# Tuning a nanobody against a plasmid partition protein

The starting design was a 113-residue nanobody for which the modelling found no settled position on its target, a Borreliaceae plasmid partition protein (possibly just one domain). All structures and binding effects here come from computer prediction, not laboratory tests.

Target sequence: MRMIEGYSFYKVSEAQEILKNKFDYKITKSHLRYKLEVFECYIRIGNIMMIPEDFLKYLTLSLVLFKKNEKYKIEIKKEIKEKMPKFRELIKKG

Starting nanobody: DVQLVESGGGLVQPGGSLRLSCAASESLGDVHLLAWYRQGPGEQRELVAVIFSDPTIIYADSVKGRFTISRDNAKNMVYLLMSNLRPEDTAVYYCNRGRRKPWGQGTQVTVSS

Numbering runs sequentially along each chain rather than following an antibody scheme. Mutations are always in the binder, and each mutant was built from and compared with the best design so far.

## 1. H32Y/G98M

H32Y/G98M is worth a look, because it impaired predicted binding. Neither the CDR1 tyrosine nor the CDR3 methionine gave the binder a reliable pose, so no contacts explain the drop. The starting design stayed.

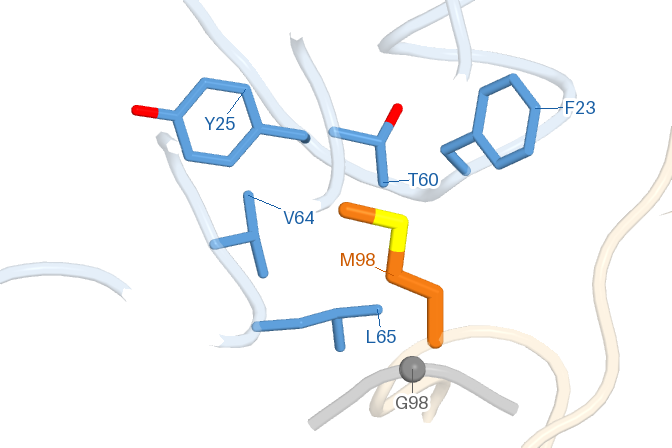
G98M near target Phe23, Val64 and Leu65, with the old side chain gray, the new one orange and target residues blue. The close-ups each come from a single predicted structure, whose polar contacts are dashed; the text counts only contacts that most of the models share.

## 2. H32Y/I58W

As for H32Y/I58W, the binder ended up binding better in the model, and a defined pose appeared. Tyr32 rested against target Phe23 and Thr60 and hydrogen-bonded to the Lys57 backbone. In CDR2, Trp58 met target Phe66 and Tyr72. Since H32Y had not sufficed in mutant 1, the broad tryptophan ring plausibly supplied an anchor. Both mutations were kept.

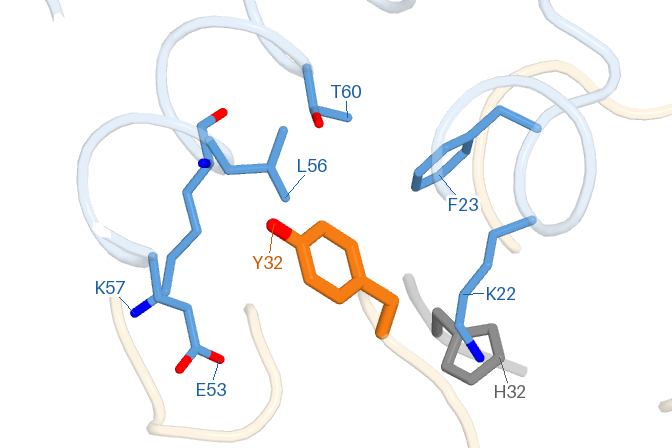
H32Y beside target Phe23, Lys57 and Thr60.

## 3. Y32F/W58V

With Y32F/W58V, binding dropped sharply, per the model, and the pose became uncertain again. Phenylalanine lacks the hydroxyl that could bond to the target backbone, and valine offers target Phe66 and Tyr72 far less surface than tryptophan. Either loss could have mattered, and neither mutation was kept.

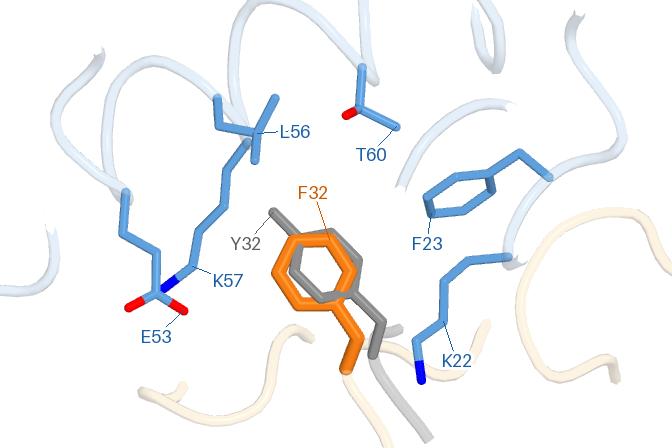
Y32F with target Phe23, Lys57 and Thr60.

## 4. Y32W/F52S

Y32W/F52S left predicted binding about where it was. Trp32 spread across target Ile18, Lys22, Phe23, Glu53, Leu56 and Lys57, while shrinking CDR2's Phe52 gave up its packing against target Lys57 and Leu61. Binder Leu33 and Ser53 also picked up contacts. Gains and losses may have cancelled, and mutant 2 remained the best design so far.

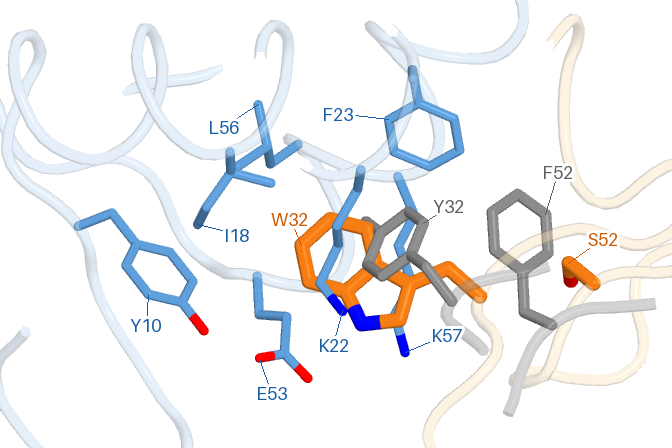
Y32W and F52S around target Ile18, Phe23 and Lys57.

## 5. R99N

As for R99N, the binder came out binding better in the prediction. CDR3's Arg99 had lain against target Leu65 and Lys67, putting two positive charges close together. Neutral Asn99 only grazed that surface, so relief from repulsion is the likely benefit. Binder Thr56, Trp58 and Arg100 also gained packing, and the mutation was carried forward.

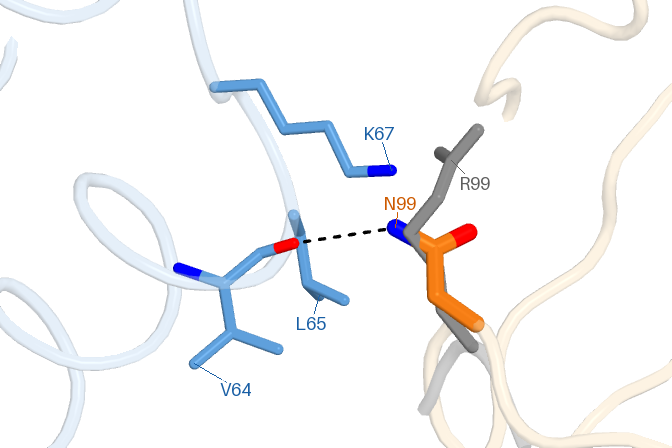
R99N next to target Val64, Leu65 and Lys67.

## 6. L33W/D54Q/T56Q/W58V

Trying L33W/D54Q/T56Q/W58V sent modelled binding far down and left no dependable pose. Leu33 had fitted against target Phe23 and Leu65, Asp54 and Thr56 had held target Lys57 through a salt bridge and a hydrogen bond, and Trp58 had covered target Leu61, Phe66 and Tyr72. With so much disturbed, no single culprit stood out. The set was discarded.

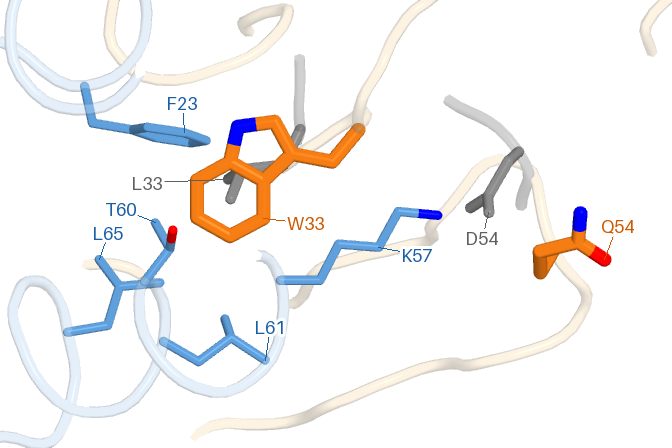
L33W and D54Q among target Phe23, Lys57 and Leu65.

## 7. Y32R/V50E/D54E/T56N

Y32R/V50E/D54E/T56N deserves a look, because it severely impaired predicted binding. No clear pose survived. Glu50 put a charge where CDR2's valine had met target Leu61 and Leu65, and Arg32 brought a positive charge to a site beside target Lys22. Both seem unfavorable, although the two residues holding target Lys57 changed as well. None was kept.

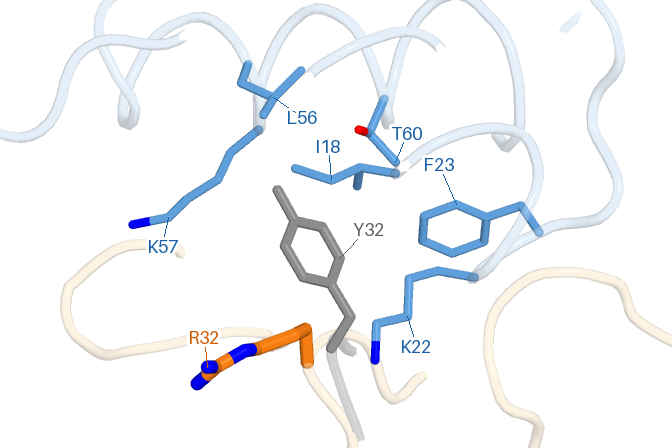
Y32R, laid onto the earlier design's pose, near target Ile18, Lys22 and Phe23.

## 8. D54Q/W58M/G98I/N99W

As for D54Q/W58M/G98I/N99W, the binder ended up binding far worse in the model, with no settled placement. Gln54 could not form a salt bridge to target Lys57, and flexible Met58 lacked tryptophan's flat face. Bulk also arrived at two CDR3 positions that had only skimmed target Val64 and Leu65. Any of these could have contributed, and all were dropped.

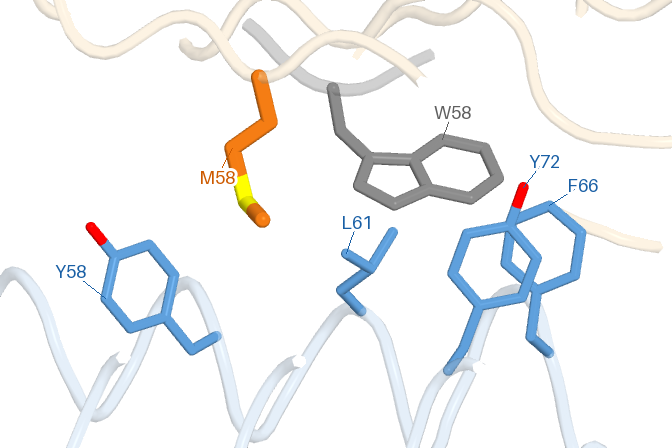
W58M facing target Leu61, Phe66 and Tyr72.

## 9. Y32L/V50M

With Y32L/V50M, computed binding fell steeply and the pose was lost. Tyr32 had covered target Ile18, Lys22 and Phe23, and Val50 had sat against target Leu61 and Leu65. Both replacements are hydrophobic, which suggests that shape mattered too. Mutant 5 remained the best design so far.

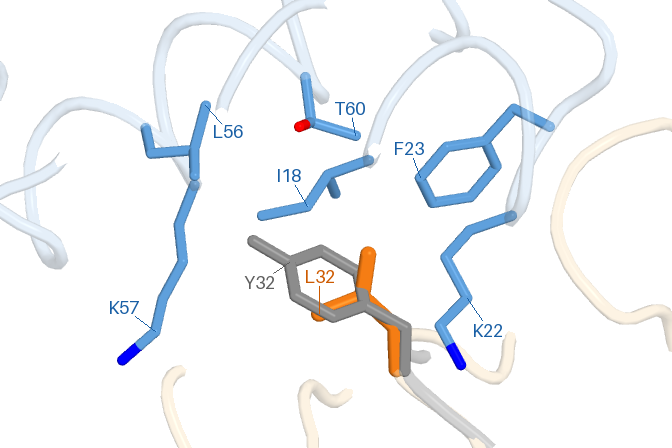
Y32L, overlaid on the earlier design's pose, with target Ile18, Lys22 and Phe23.

## 10. L33F/G98R/N99E/R100E

L33F/G98R/N99E/R100E weakened predicted binding. Phe33 kept leucine's partners, Arg98 bonded to the target's Phe23 backbone, and Glu99 hardly engaged. Glu100 traded contacts with target Lys22 and Phe23 for a salt bridge to Lys67. But the pose shifted, separating binder Val50 from target Leu65 and binder Asp61 from target Lys71. Those losses may have outweighed the gains, and the set was not kept.

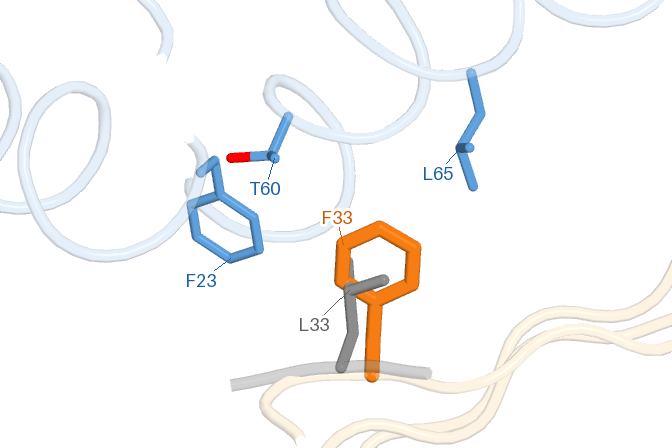
L33F beside target Phe23, Thr60 and Leu65.

## 11. G29F/D30S/Y32E

As for G29F/D30S/Y32E, the binder ended up with better predicted binding. Of these CDR1 residues, only Glu32 touched the target steadily, against Lys22 and Phe23, where a negative charge may suit the lysine. The binder repositioned: framework Tyr37 and Arg45 reached target Phe66, while binder Leu33 left target Phe23 and Leu65. The credit could not be divided, and all three went forward.

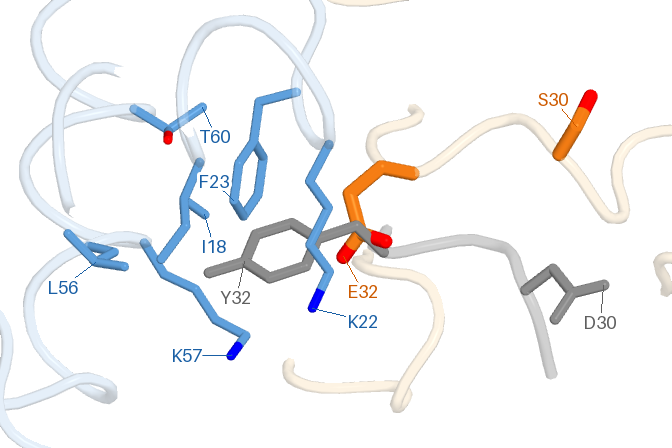
Y32E and D30S near target Ile18, Lys22 and Phe23.

## 12. G98R/K101P

Trying G98R/K101P lowered binding, per the model. Arg98 replaced glycine's backbone hydrogen bond to target Tyr25 with a salt bridge to target Asp24, while position 101 stayed off the interface. Framework Glu46 and Ala60 lost hold of target Tyr72, possibly costing more than the bridge earned. The pair was dropped.

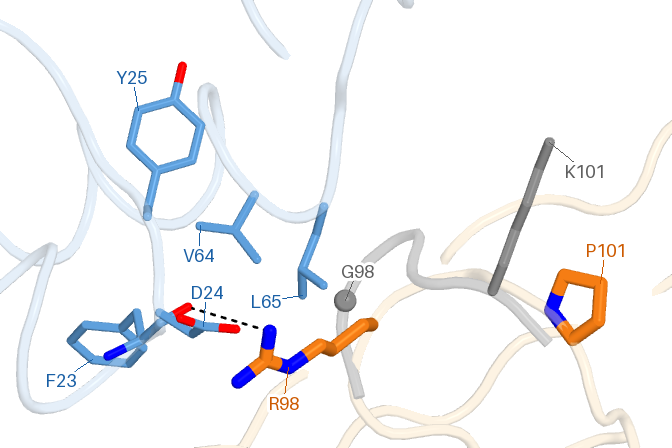
G98R and K101P with target Phe23, Asp24 and Tyr25.

## 13. G98R

G98R alone merits a look, because it impaired modelled binding. The arginine only brushed target Phe23, Asp24 and Leu65. The bond to target Tyr25 vanished, as did framework contacts with target Phe66 and Tyr72. In this setting, glycine's small size apparently suited the fit, so it stayed.

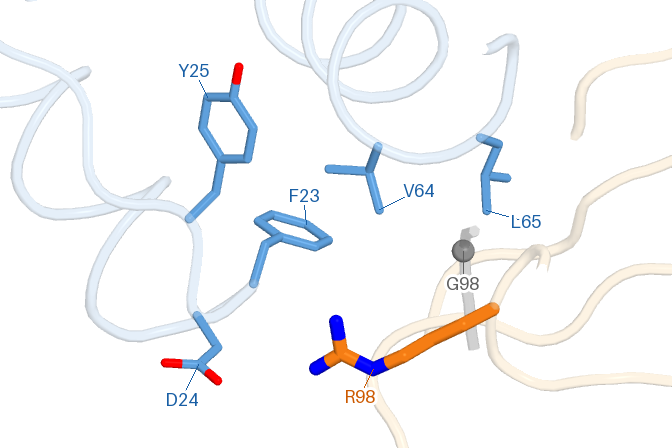
G98R among target Phe23, Asp24, Tyr25 and Leu65.

## 14. E32H/T56S/W58F/N99R

As for E32H/T56S/W58F/N99R, the binder was predicted to bind worse. His32 kept the same neighbors, and Arg99 added a bond to the target's Leu65 backbone. However, Ser56 drew back from target Lys57, and Phe58, lacking tryptophan's ring NH, lost a hydrogen bond to target Glu79. Framework contacts with target Tyr72 went too. These losses probably dominated, and nothing was kept.

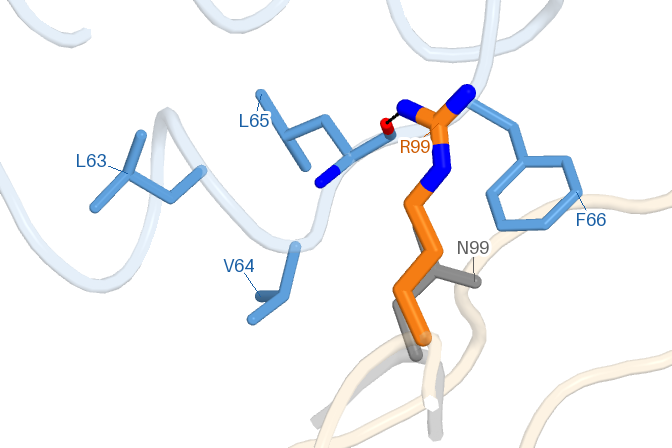
N99R beside target Val64, Leu65 and Phe66.

## 15. P55G/G98R

With P55G/G98R, computed binding dropped. CDR2 position 55 made no lasting contact either way. Arg98 engaged target Asp24 and Leu63, but binder Glu46 again lost target Tyr72, and binder Trp58 lost its bond to target Glu79. A local gain seemed to cost grip elsewhere, leaving mutant 11 the best design so far.

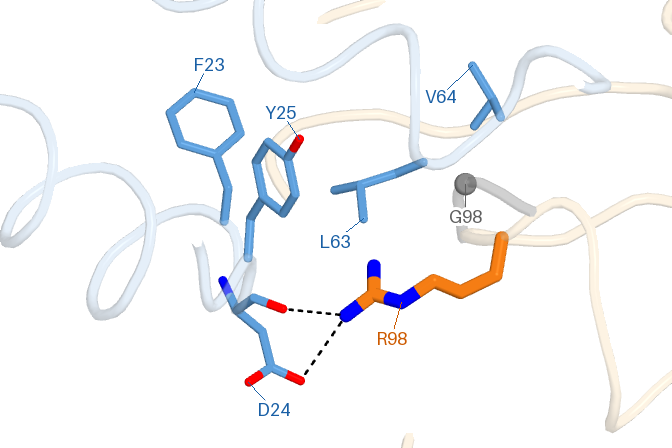
G98R near target Asp24, Tyr25 and Leu63.

## 16. T56S/G98R/R100E/K101P

T56S/G98R/R100E/K101P is worth a look, because it improved predicted binding. Ser56 hydrogen-bonded to target Lys57, and Arg98 to the target's Phe23 backbone. Glu100 abandoned arginine's bonds around target Asp24 and Tyr25, and Pro101 stayed clear. In a shifted pose, binder Leu33 regained target Phe23 and Leu65 and binder Glu46 paired with target Lys71, though Tyr37 and Arg45 left target Phe66.

Each mutation had appeared in an unsuccessful mutant, so the benefit probably depended on the combination. All four were kept.

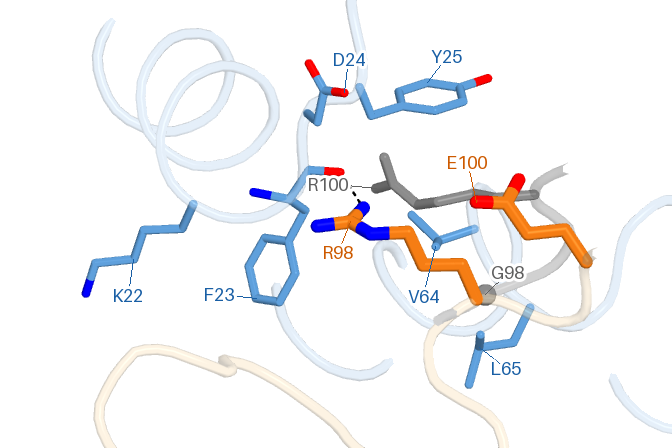
G98R and R100E around target Phe23, Asp24 and Tyr25.

## 17. L28I/I57T

As for L28I/I57T, the binder ended up binding better in the model, and both were kept. Neither position, in CDR1 and CDR2 respectively, held the target before or after. Binder Leu33 gained target Val64, while Leu47 and Ser56 lost some packing. The contacts do not explain the improvement.

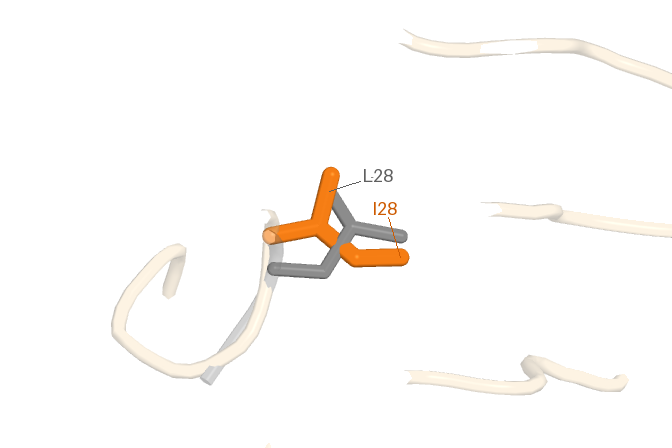
L28I, with no target residue close enough to draw.

## What this target wants

Mutant 17 was the best design overall, with a confidently modelled interface and far better predicted binding than the start.

Final nanobody: DVQLVESGGGLVQPGGSLRLSCAASESIFSVELLAWYRQGPGEQRELVAVIFSDPSTWYADSVKGRFTISRDNAKNMVYLLMSNLRPEDTAVYYCNRRNEPPWGQGTQVTVSS

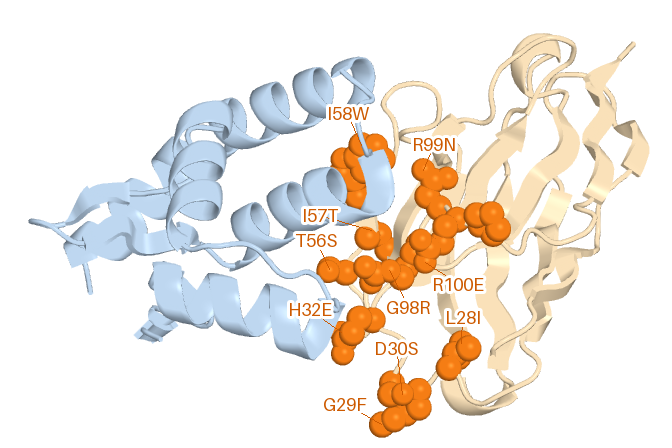
The final complex, target pale blue and binder pale orange, with side chains that differ from the start as orange spheres.

The predictions favor hydrophobic coverage of the target's helical surface. Binder Trp58 lay against target Tyr58, Leu61, Phe66, Tyr72 and Ile76 and hydrogen-bonded to Glu79. Every mutant that replaced it fared worse, though always with other mutations present. Compact aliphatic binder residues filled in: Leu33 on target Phe23, Val64 and Leu65, Val50 on Leu61 and Leu65, and Leu47 on Phe66 and Tyr72. Binder Phe52 added a ring against target Phe23, Lys57 and Leu61.

Around that core, the models favor complementary polar groups. Binder Asp54 and Ser56 held target Lys57, binder Glu46 paired with target Lys71, and binder Lys64 with target Glu79. Binder position 32 accommodated glutamate or a large aromatic such as tyrosine or tryptophan beside target Lys22 and Phe23. In CDR3, neutral Asn99 bonded to the target backbone, as did Arg98, which succeeded only in combination.

The predictions argue against shrinking binder Trp58, putting charge or extra length at Val50, placing a positive side chain beside target Lys67, and gaining a salt bridge at the expense of the framework's hold on target Tyr72.